Target, cytochrome c from Sulfuricurvum: MKKALASLALGVFLAGSLNAAEKADPRLELMKEMRTMMDAMEQIQRGGLYSSGDEMKQGVKKLQGTLKSLESEDVKAILPKDQVYAYKFAQKTAHMLRLYSDDLIASVEAGRMDNALDDYTQLLKQCMSCHIRIRNW

Starting minibinder, 63 residues: MSKEELMEELWDLQKRETKYFFDLLDELSEKGDSSPEAEEFIMDSWARFTRYMFDLFREIQKS

The two are predicted to dock like this:
């Protein structure tokens, strides 16, 4: 029963993904990426609080998997019309997220958890700054 | 209350406070009250709260 439900959901999801890729609403794809980014940020934060470097790194890996759409010029298609120039800011933000998250992994591996907290703080500030600057996004 | 239960309650608090700070920044921006100084103050307040929570988790884990 549970495996059959999971298989059915997977099949529906895959078929929808193929059709969505051809007719995808770019804003819908951005919302999916933003949800995944928020889940990743939450995972990193919990890992830090529980002193779990592995959980922090898993969260960073998830975060980094979402950055491609923000790093490309294709982000223009997903911004509000009155904020189209903000795509350069979104690209810069994605690069900063990658930089701080790479440093976060290095800090965890070096056992420097205070530095990892500072990196997480910078990650969240980048998220909040982008949301404020690109209103209603 | 066990250590594990206490830490989970504090984790729930940390999640609520993080959402609160995020929502506050969004609300100020929507009303046009946002400024670089207000944004930095709110983000720094969150960072200080989060540092306190880190220290508290460490103390709980030691006991």
């Amino acid at each position: 029963m549970k495996k059959a439900l999971a298989s059915l959901a997977l099949g529906v999801f895959l078929a929808g993904s193929l059709n969505a890729a051809e007719k995808a609403d770019p804003r819908l794809e951005l919302m999916k990426e933003m949800r995944t980014m928020m889940d990743a940020m939450e995972q990193i934060q919990r890992g830090g609080l529980y002193s779990s470097g592995d959980e922090m790194k898993q969260g960073v890996k998830k975060l980094q998997g979402t950055l491609k759409s923000l790093e490309s010029e294709d982000v223009k298609a997903i911004l509000p019309k009155d904020q189209v120039y903000a795509y350069k800011f979104a690209q810069k933000t994605a690069h900063m997220l990658r930089l701080y998250s790479d440093d976060l992994i290095a800090s965890v591996e070096a056992g420097r958890m205070d530095n990892a907290l500072d990196d997480y703080t910078q990650l969240l500030k980048q998220c909040m700054s982008c949301h404020i600057r690109i209103r209603n996004w | 209350m066990s250590k594990e239960e206490l830490m989970e309650e504090l984790w729930d608090l940390q999640k609520r406070e993080t959402k609160y700070f995020f929502d506050l920044l969004d609300e100020l921006s929507e009303k046009g009250d946002s400024s670089p100084e207000a944004e930095e103050f709110i983000m720094d307040s969150w960072a200080r709260f989060t540092r306190y929570m880190f220290d508290l988790f460490r103390e709980i884990q030691k006991s």

The site is mostly helical. The binder's first helix runs from the target's Tyr50, Leu49 and Arg46 across to Met128, His131 and Ile132. Its second helix shares several of these partners and also meets the target's stretch from Asp114 to Lys125. All structures and binding outcomes here are computed, not measured.

## Design 1

Does Ser29→Tyr + Met43→Ile + Gln61→Asn gain or lose affinity compared with the starting binder, the current lead?

Result: It loses a great deal of predicted affinity. In the lead, Met43 on the second helix rests on the target's Met128, while Ser29 and Gln61 only graze the site's edges. The variant has no reliable pose, so the loss cannot be traced to one replacement.

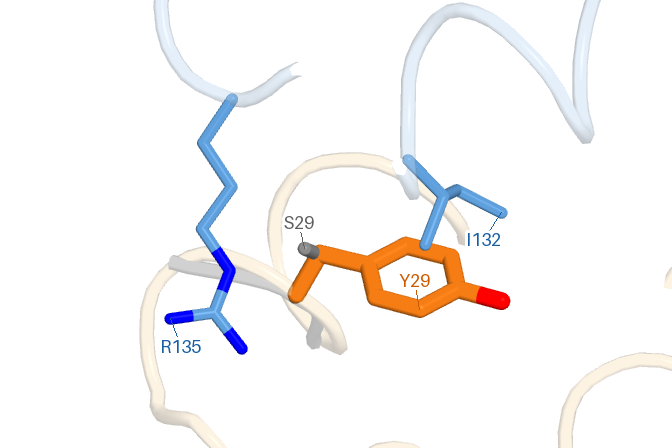
Ser29→Tyr laid onto the earlier pose near the target's Ile132 and Arg135, with the old side chain gray, the new one orange and target residues blue. These views use one predicted model apiece and draw its polar contacts as dashes; only those that persist from model to model count as bonds in the text.

## Design 2

What does Trp11→Phe + Glu39→Gln + Arg58→Asp do to binding?

Result: It severely impairs predicted binding. On the first helix, Trp11 covers the target's Glu42, Gln45, Arg46 and Leu49. On the second, Glu39 lies against the target's Ile132 and Arg58 makes only glancing contact. The variant shrinks a ring, removes one charge and reverses another, but its placement is too uncertain to show which matters.

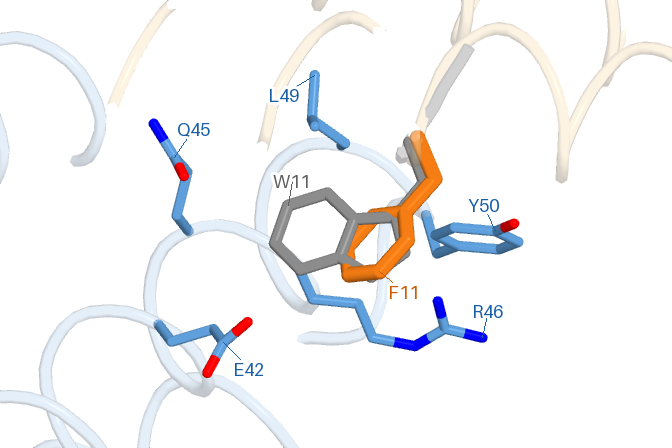
Trp11→Phe laid onto the earlier pose beside the target's Glu42, Gln45, Arg46 and Leu49.

## Design 3

Would Trp46→Ala likely compromise the binder's hold?

Result: Unlikely; the predicted hold tightens greatly. Trp46, on the second helix, lies against the target's Tyr120, Thr121 and Leu124, whereas alanine touches Met128. The binder's Phe22, Met43 and Ala47 now reach the target's Cys127, Ser129 and Lys125 respectively, though Lys15 leaves the target's Glu42. The bulky ring probably kept the helices from settling closely. This design becomes the current lead.

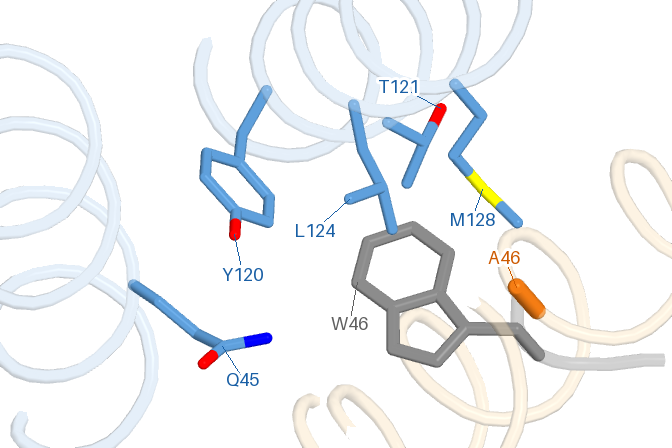
Trp46→Ala among the target's Tyr120, Thr121, Leu124 and Met128.

## Design 4

Does Met7→Val + Asp26→His raise or lower affinity?

Result: Predicted affinity falls steeply, and no dependable pose emerges. Both positions are on the first helix, where Met7 leans on the target's Tyr50 and Asp26 hydrogen-bonds to the target's His131. Valine is shorter and less suited to helices, and histidine removes a negative charge. Either could contribute.

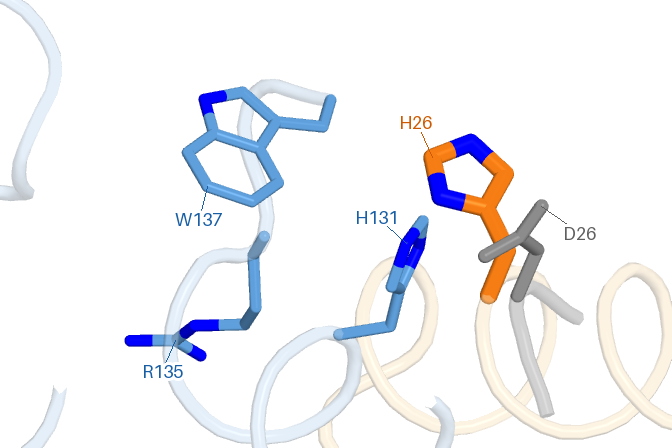
Asp26→His near the target's His131, Arg135 and Trp137.

## Design 5

How does Phe21→Leu + Met53→Arg affect binding?

Result: It is predicted to impair binding badly. Leu21 sits more firmly on the target's Met128 than phenylalanine does, and Arg53, like methionine, only brushes the target's Leu49. Elsewhere, the binder's Gln14 loses that leucine, and Ser29 shifts its hydrogen bond from the target's Arg135 to the Ile132 backbone. These small changes do not explain so large a loss.

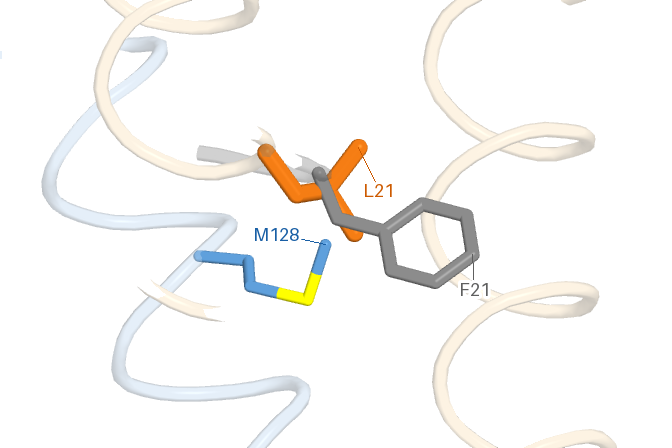
Phe21→Leu beside the target's Met128.

## Design 6

Would Phe21→His + Ser29→Tyr + Arg51→Lys likely loosen the hold?

Result: No; the hold is expected to tighten. Arg51 scarcely reaches the target's Asp118, but Lys51 forms a salt bridge with it and lies against Thr121. Tyr29 replaces serine's hydrogen bond to the target's Arg135 with packing, while His21 remains marginal to Met128. The binder's Thr18 also gains a hydrogen bond to the target's Gln45, though Glu40 loses its bridge to the target's Lys125.

The new charge pair is a plausible contributor, but no replacement is isolated. All three carry forward in the new lead.

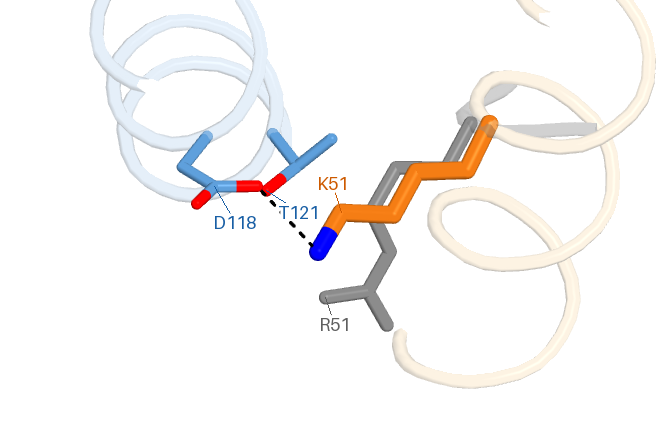
Arg51→Lys beside the target's Asp118 and Thr121.

## Design 7

Is affinity gained or lost with Glu30→Leu + Phe54→Ala + Phe57→His?

Result: Much of the predicted affinity is lost. Leu30 cannot keep glutamate's salt bridge to the target's Arg135. On the second helix, Phe54 spans the target's Gly48, Leu49, Leu117 and Tyr120, of which alanine retains only Leu117. His57 keeps the target's Leu49 but loses Tyr50. Uncovering this hydrophobic patch and breaking the bridge may both be costly.

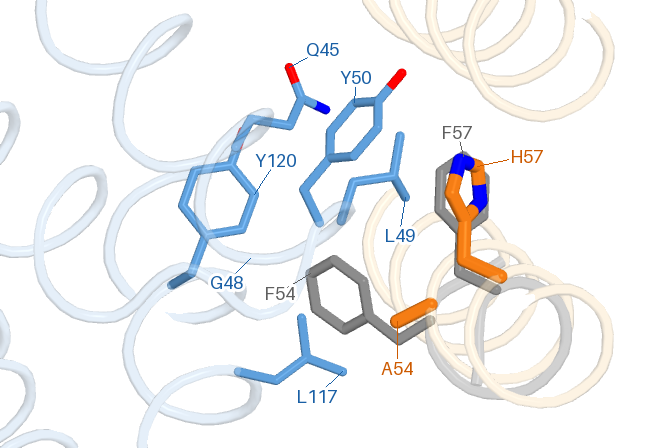
Phe54→Ala + Phe57→His near the target's Gly48, Leu49, Tyr50, Leu117 and Tyr120.

## Design 8

What happens to binding with Phe22→Leu + Tyr29→Phe + Ala46→Asp?

Result: Predicted binding suffers heavily, leaving no trustworthy pose. In the lead, Phe22 nestles among the target's Met38, Leu124, Cys127, Met128 and His131, Tyr29 rests on the target's Arg135, and Ala46 touches the same Met128. Leucine may underfill the first site, and aspartate would put a charge against a nonpolar side chain, but neither explanation is tested alone.

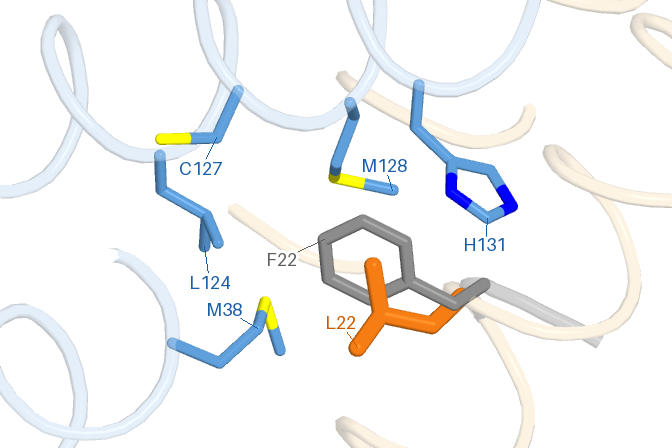
Phe22→Leu laid onto the earlier pose among the target's Met38, Leu124, Cys127, Met128 and His131.

## Design 9

Is Trp11→His likely to compromise the hold?

Result: Yes, the modelled hold weakens. Histidine keeps contact with the target's Arg46 and Leu49 and adds a hydrogen bond to Arg46, but gives up Glu42 and Gln45. The binder's Thr18 also loses its bond to that glutamine. The new hydrogen bond apparently does not repay the surface lost with the larger ring.

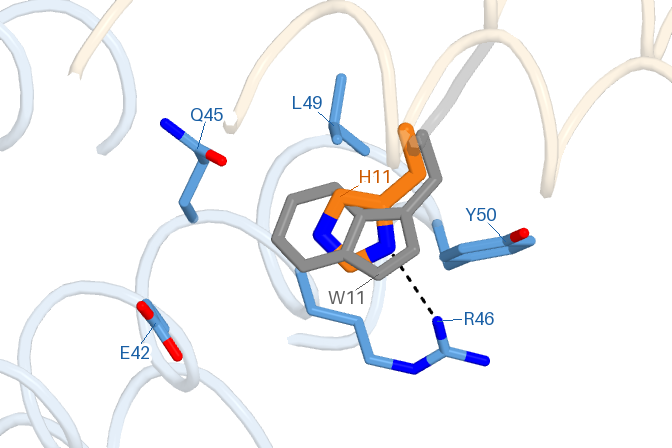
Trp11→His beside the target's Glu42, Gln45, Arg46 and Leu49.

## Design 10

Does Glu4→Asp + Glu39→Asn + Met43→Ile gain or lose affinity?

Result: Neither; predicted affinity is roughly conserved, and the lead stays. Position 4 has no lasting target contact with either acid. Asn39 still meets the target's Ile132, and Ile43 keeps the target's Lys125 and Met128 while losing Ser129. With the main packing preserved, these shorter side chains seem tolerable here.

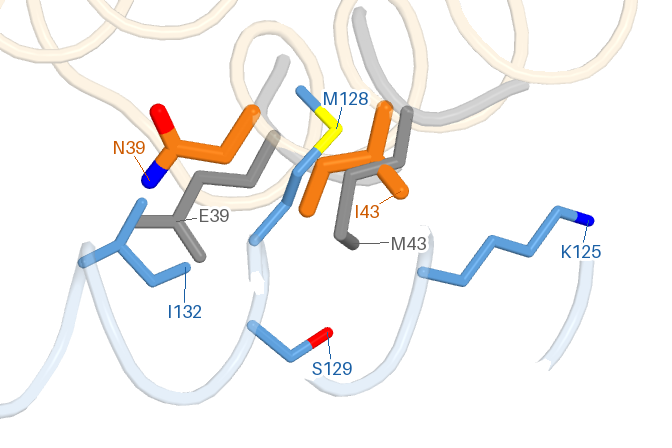
Met43→Ile + Glu39→Asn near the target's Lys125, Met128, Ser129 and Ile132.

## Design 11

What effect does Trp11→Pro + Glu30→Lys + Met43→Trp have on binding?

Result: Predicted binding is severely impaired, with no settled pose. Proline removes Trp11's broad contact and tends to disrupt helices. Lys30 puts a positive charge where glutamate pairs with the target's Arg135. Trp43 may crowd the target's Lys125, Met128 and Ser129, where methionine fits. Any of these could be responsible.

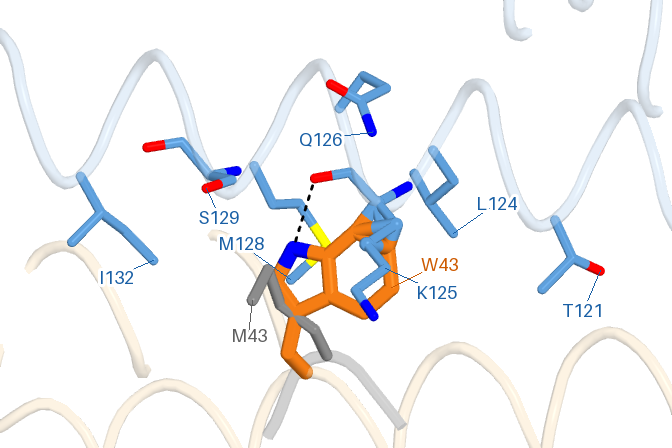
Met43→Trp near the target's Lys125, Met128 and Ser129.

## Design 12

Would Met7→Leu + Trp11→His likely weaken the hold?

Result: Yes, the predicted hold is weaker. Leu7 preserves methionine's contact with the target's Tyr50. His11 again hydrogen-bonds to the target's Arg46 while leaving Glu42 and Gln45, and the binder's Glu30 loses its salt bridge. The outcome resembles that of histidine alone, suggesting that leucine offers no rescue.

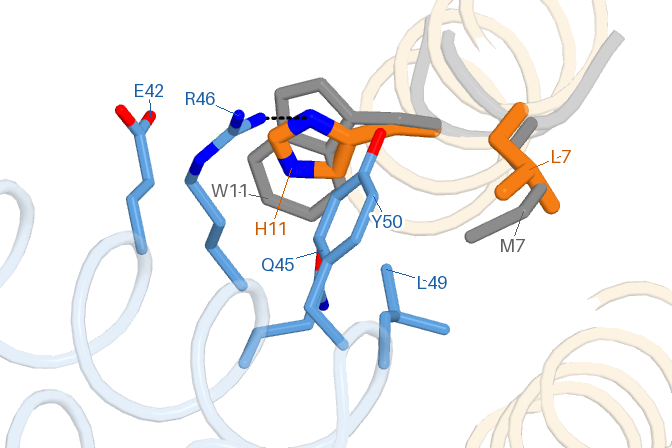
Trp11→His + Met7→Leu near the target's Glu42, Gln45, Arg46, Leu49 and Tyr50.

## Design 13

Does Trp11→Glu gain or lose affinity against the current lead?

Result: Neither; computed affinity stays about level, and the lead keeps Trp11. Glutamate also gives up the target's Glu42 and Gln45, but it retains Leu49, forms a salt bridge with Arg46 and hydrogen-bonds to Tyr50. The binder's Glu8 loses those same two polar interactions, while Gln14 gains a hydrogen bond to the target's Gln45. This rearranged network may offset the missing ring better than histidine can.

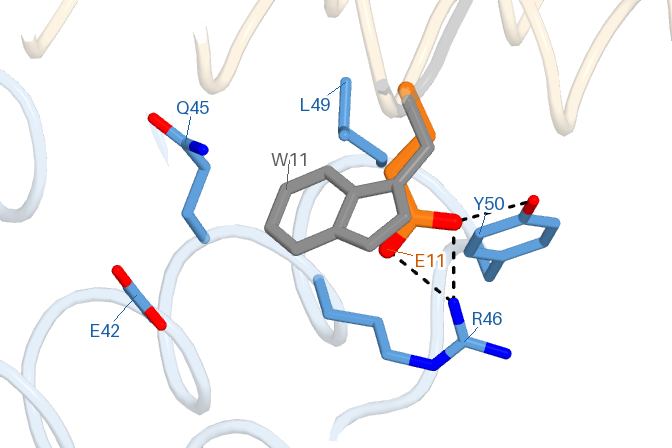
Trp11→Glu beside the target's Arg46, Leu49 and Tyr50.

## Design 14

What does Tyr29→Gln do to binding?

Result: It leaves predicted binding essentially unchanged, so the lead retains tyrosine. The ring's packing on the target's Arg135 gives way to contact with Ile132 and a hydrogen bond to its backbone. This edge of the site appears to accept either interaction.

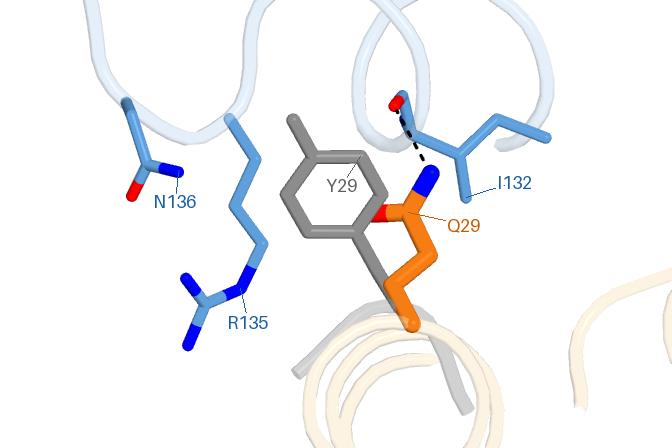
Tyr29→Gln near the target's Ile132, Arg135 and Asn136.

## Design 15

Would Gln14→Leu + Ala46→Leu likely compromise the hold?

Result: Yes, the predicted hold weakens sharply. Leu14 touches the target's Gln45 and Leu49 just as glutamine does, and Leu46 adds Leu124 to alanine's Met128 contact. However, the binder's Lys15, Thr18 and Phe22 lose the target's Glu42, Gln45 and Leu124 respectively. Renewed crowding at position 46 would fit the earlier tryptophan result, though losing the polar Gln14 could also matter.

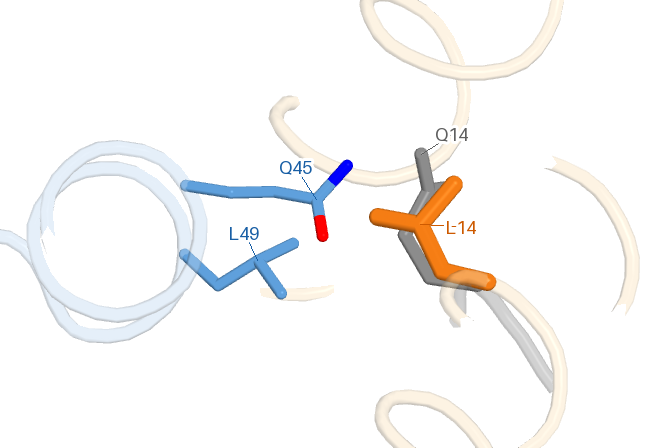
Gln14→Leu beside the target's Gln45 and Leu49.

## Design 16

Does Phe22→Tyr + Phe57→Ala gain or lose affinity?

Result: It gains predicted affinity, and both replacements enter the lead. Tyr22 keeps the target's Met38, Met128 and His131 but leaves Leu124 and Cys127. Ala57 keeps the target's Leu49 and releases Tyr50. Among other shifts, the binder's Met7 reaches that leucine, Gln14 hydrogen-bonds to the target's Gln45, and Glu39 forms a salt bridge with the target's Arg133. Both replaced positions lose contacts, so the benefit may come from a resettled interface, with neither replacement's share known.

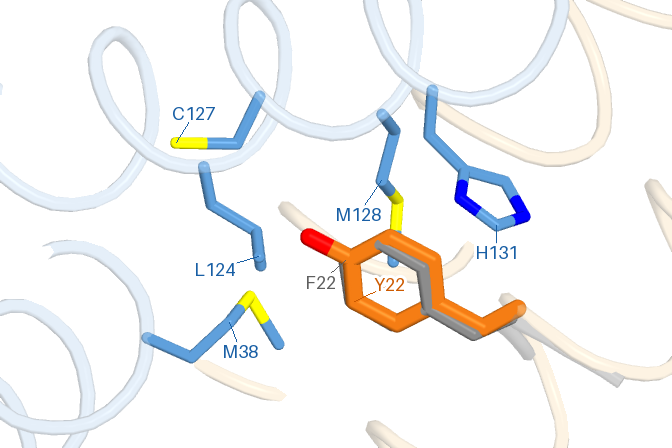
Phe22→Tyr among the target's Met38, Leu124, Cys127, Met128 and His131.

## What this target wants

Design 16 is the best overall, with a confidently modelled interface and far stronger predicted binding than the start. It carries Phe21→His + Phe22→Tyr + Ser29→Tyr + Trp46→Ala + Arg51→Lys + Phe57→Ala.

Final binder: MSKEELMEELWDLQKRETKYHYDLLDELYEKGDSSPEAEEFIMDSAARFTKYMFDLAREIQKS

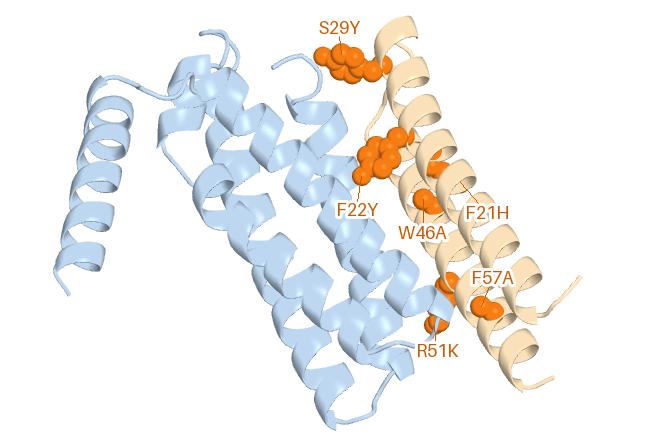
The final complex, with the target pale blue, the binder pale orange and side chains that differ from the start as orange spheres.

The predictions favor a small side chain at binder position 46, facing the target's Met128; alanine there is the only improvement isolated to one replacement. Larger residues belong nearby, with an aromatic at 22 against the target's Met38, Met128 and His131, and methionine or isoleucine at 43. At the other end, the favored designs keep Phe54 over the target's Gly48, Leu49, Leu117 and Tyr120. Position 11 suits tryptophan or a glutamate that pairs with the target's Arg46. Position 29 accepts tyrosine or glutamine, and 57 can be small.

Complementary charges surround this packing. The binder's Glu8 meets the target's Arg46, Asp26 and Glu30 meet Arg135, Glu39 meets Arg133, and Glu40 and Asp44 meet Lys125. The binder's Lys51 and Arg58 answer the target's Asp118 and Asp114, although no pair is tested alone.

The predictions argue against tryptophan at 46 and histidine at 11. Less certainly, because the evidence comes from combined replacements, they discourage leucine or aspartate at 46, proline at 11, shrinking the rings at 22 or 54, and removing the acids at 26 or 30.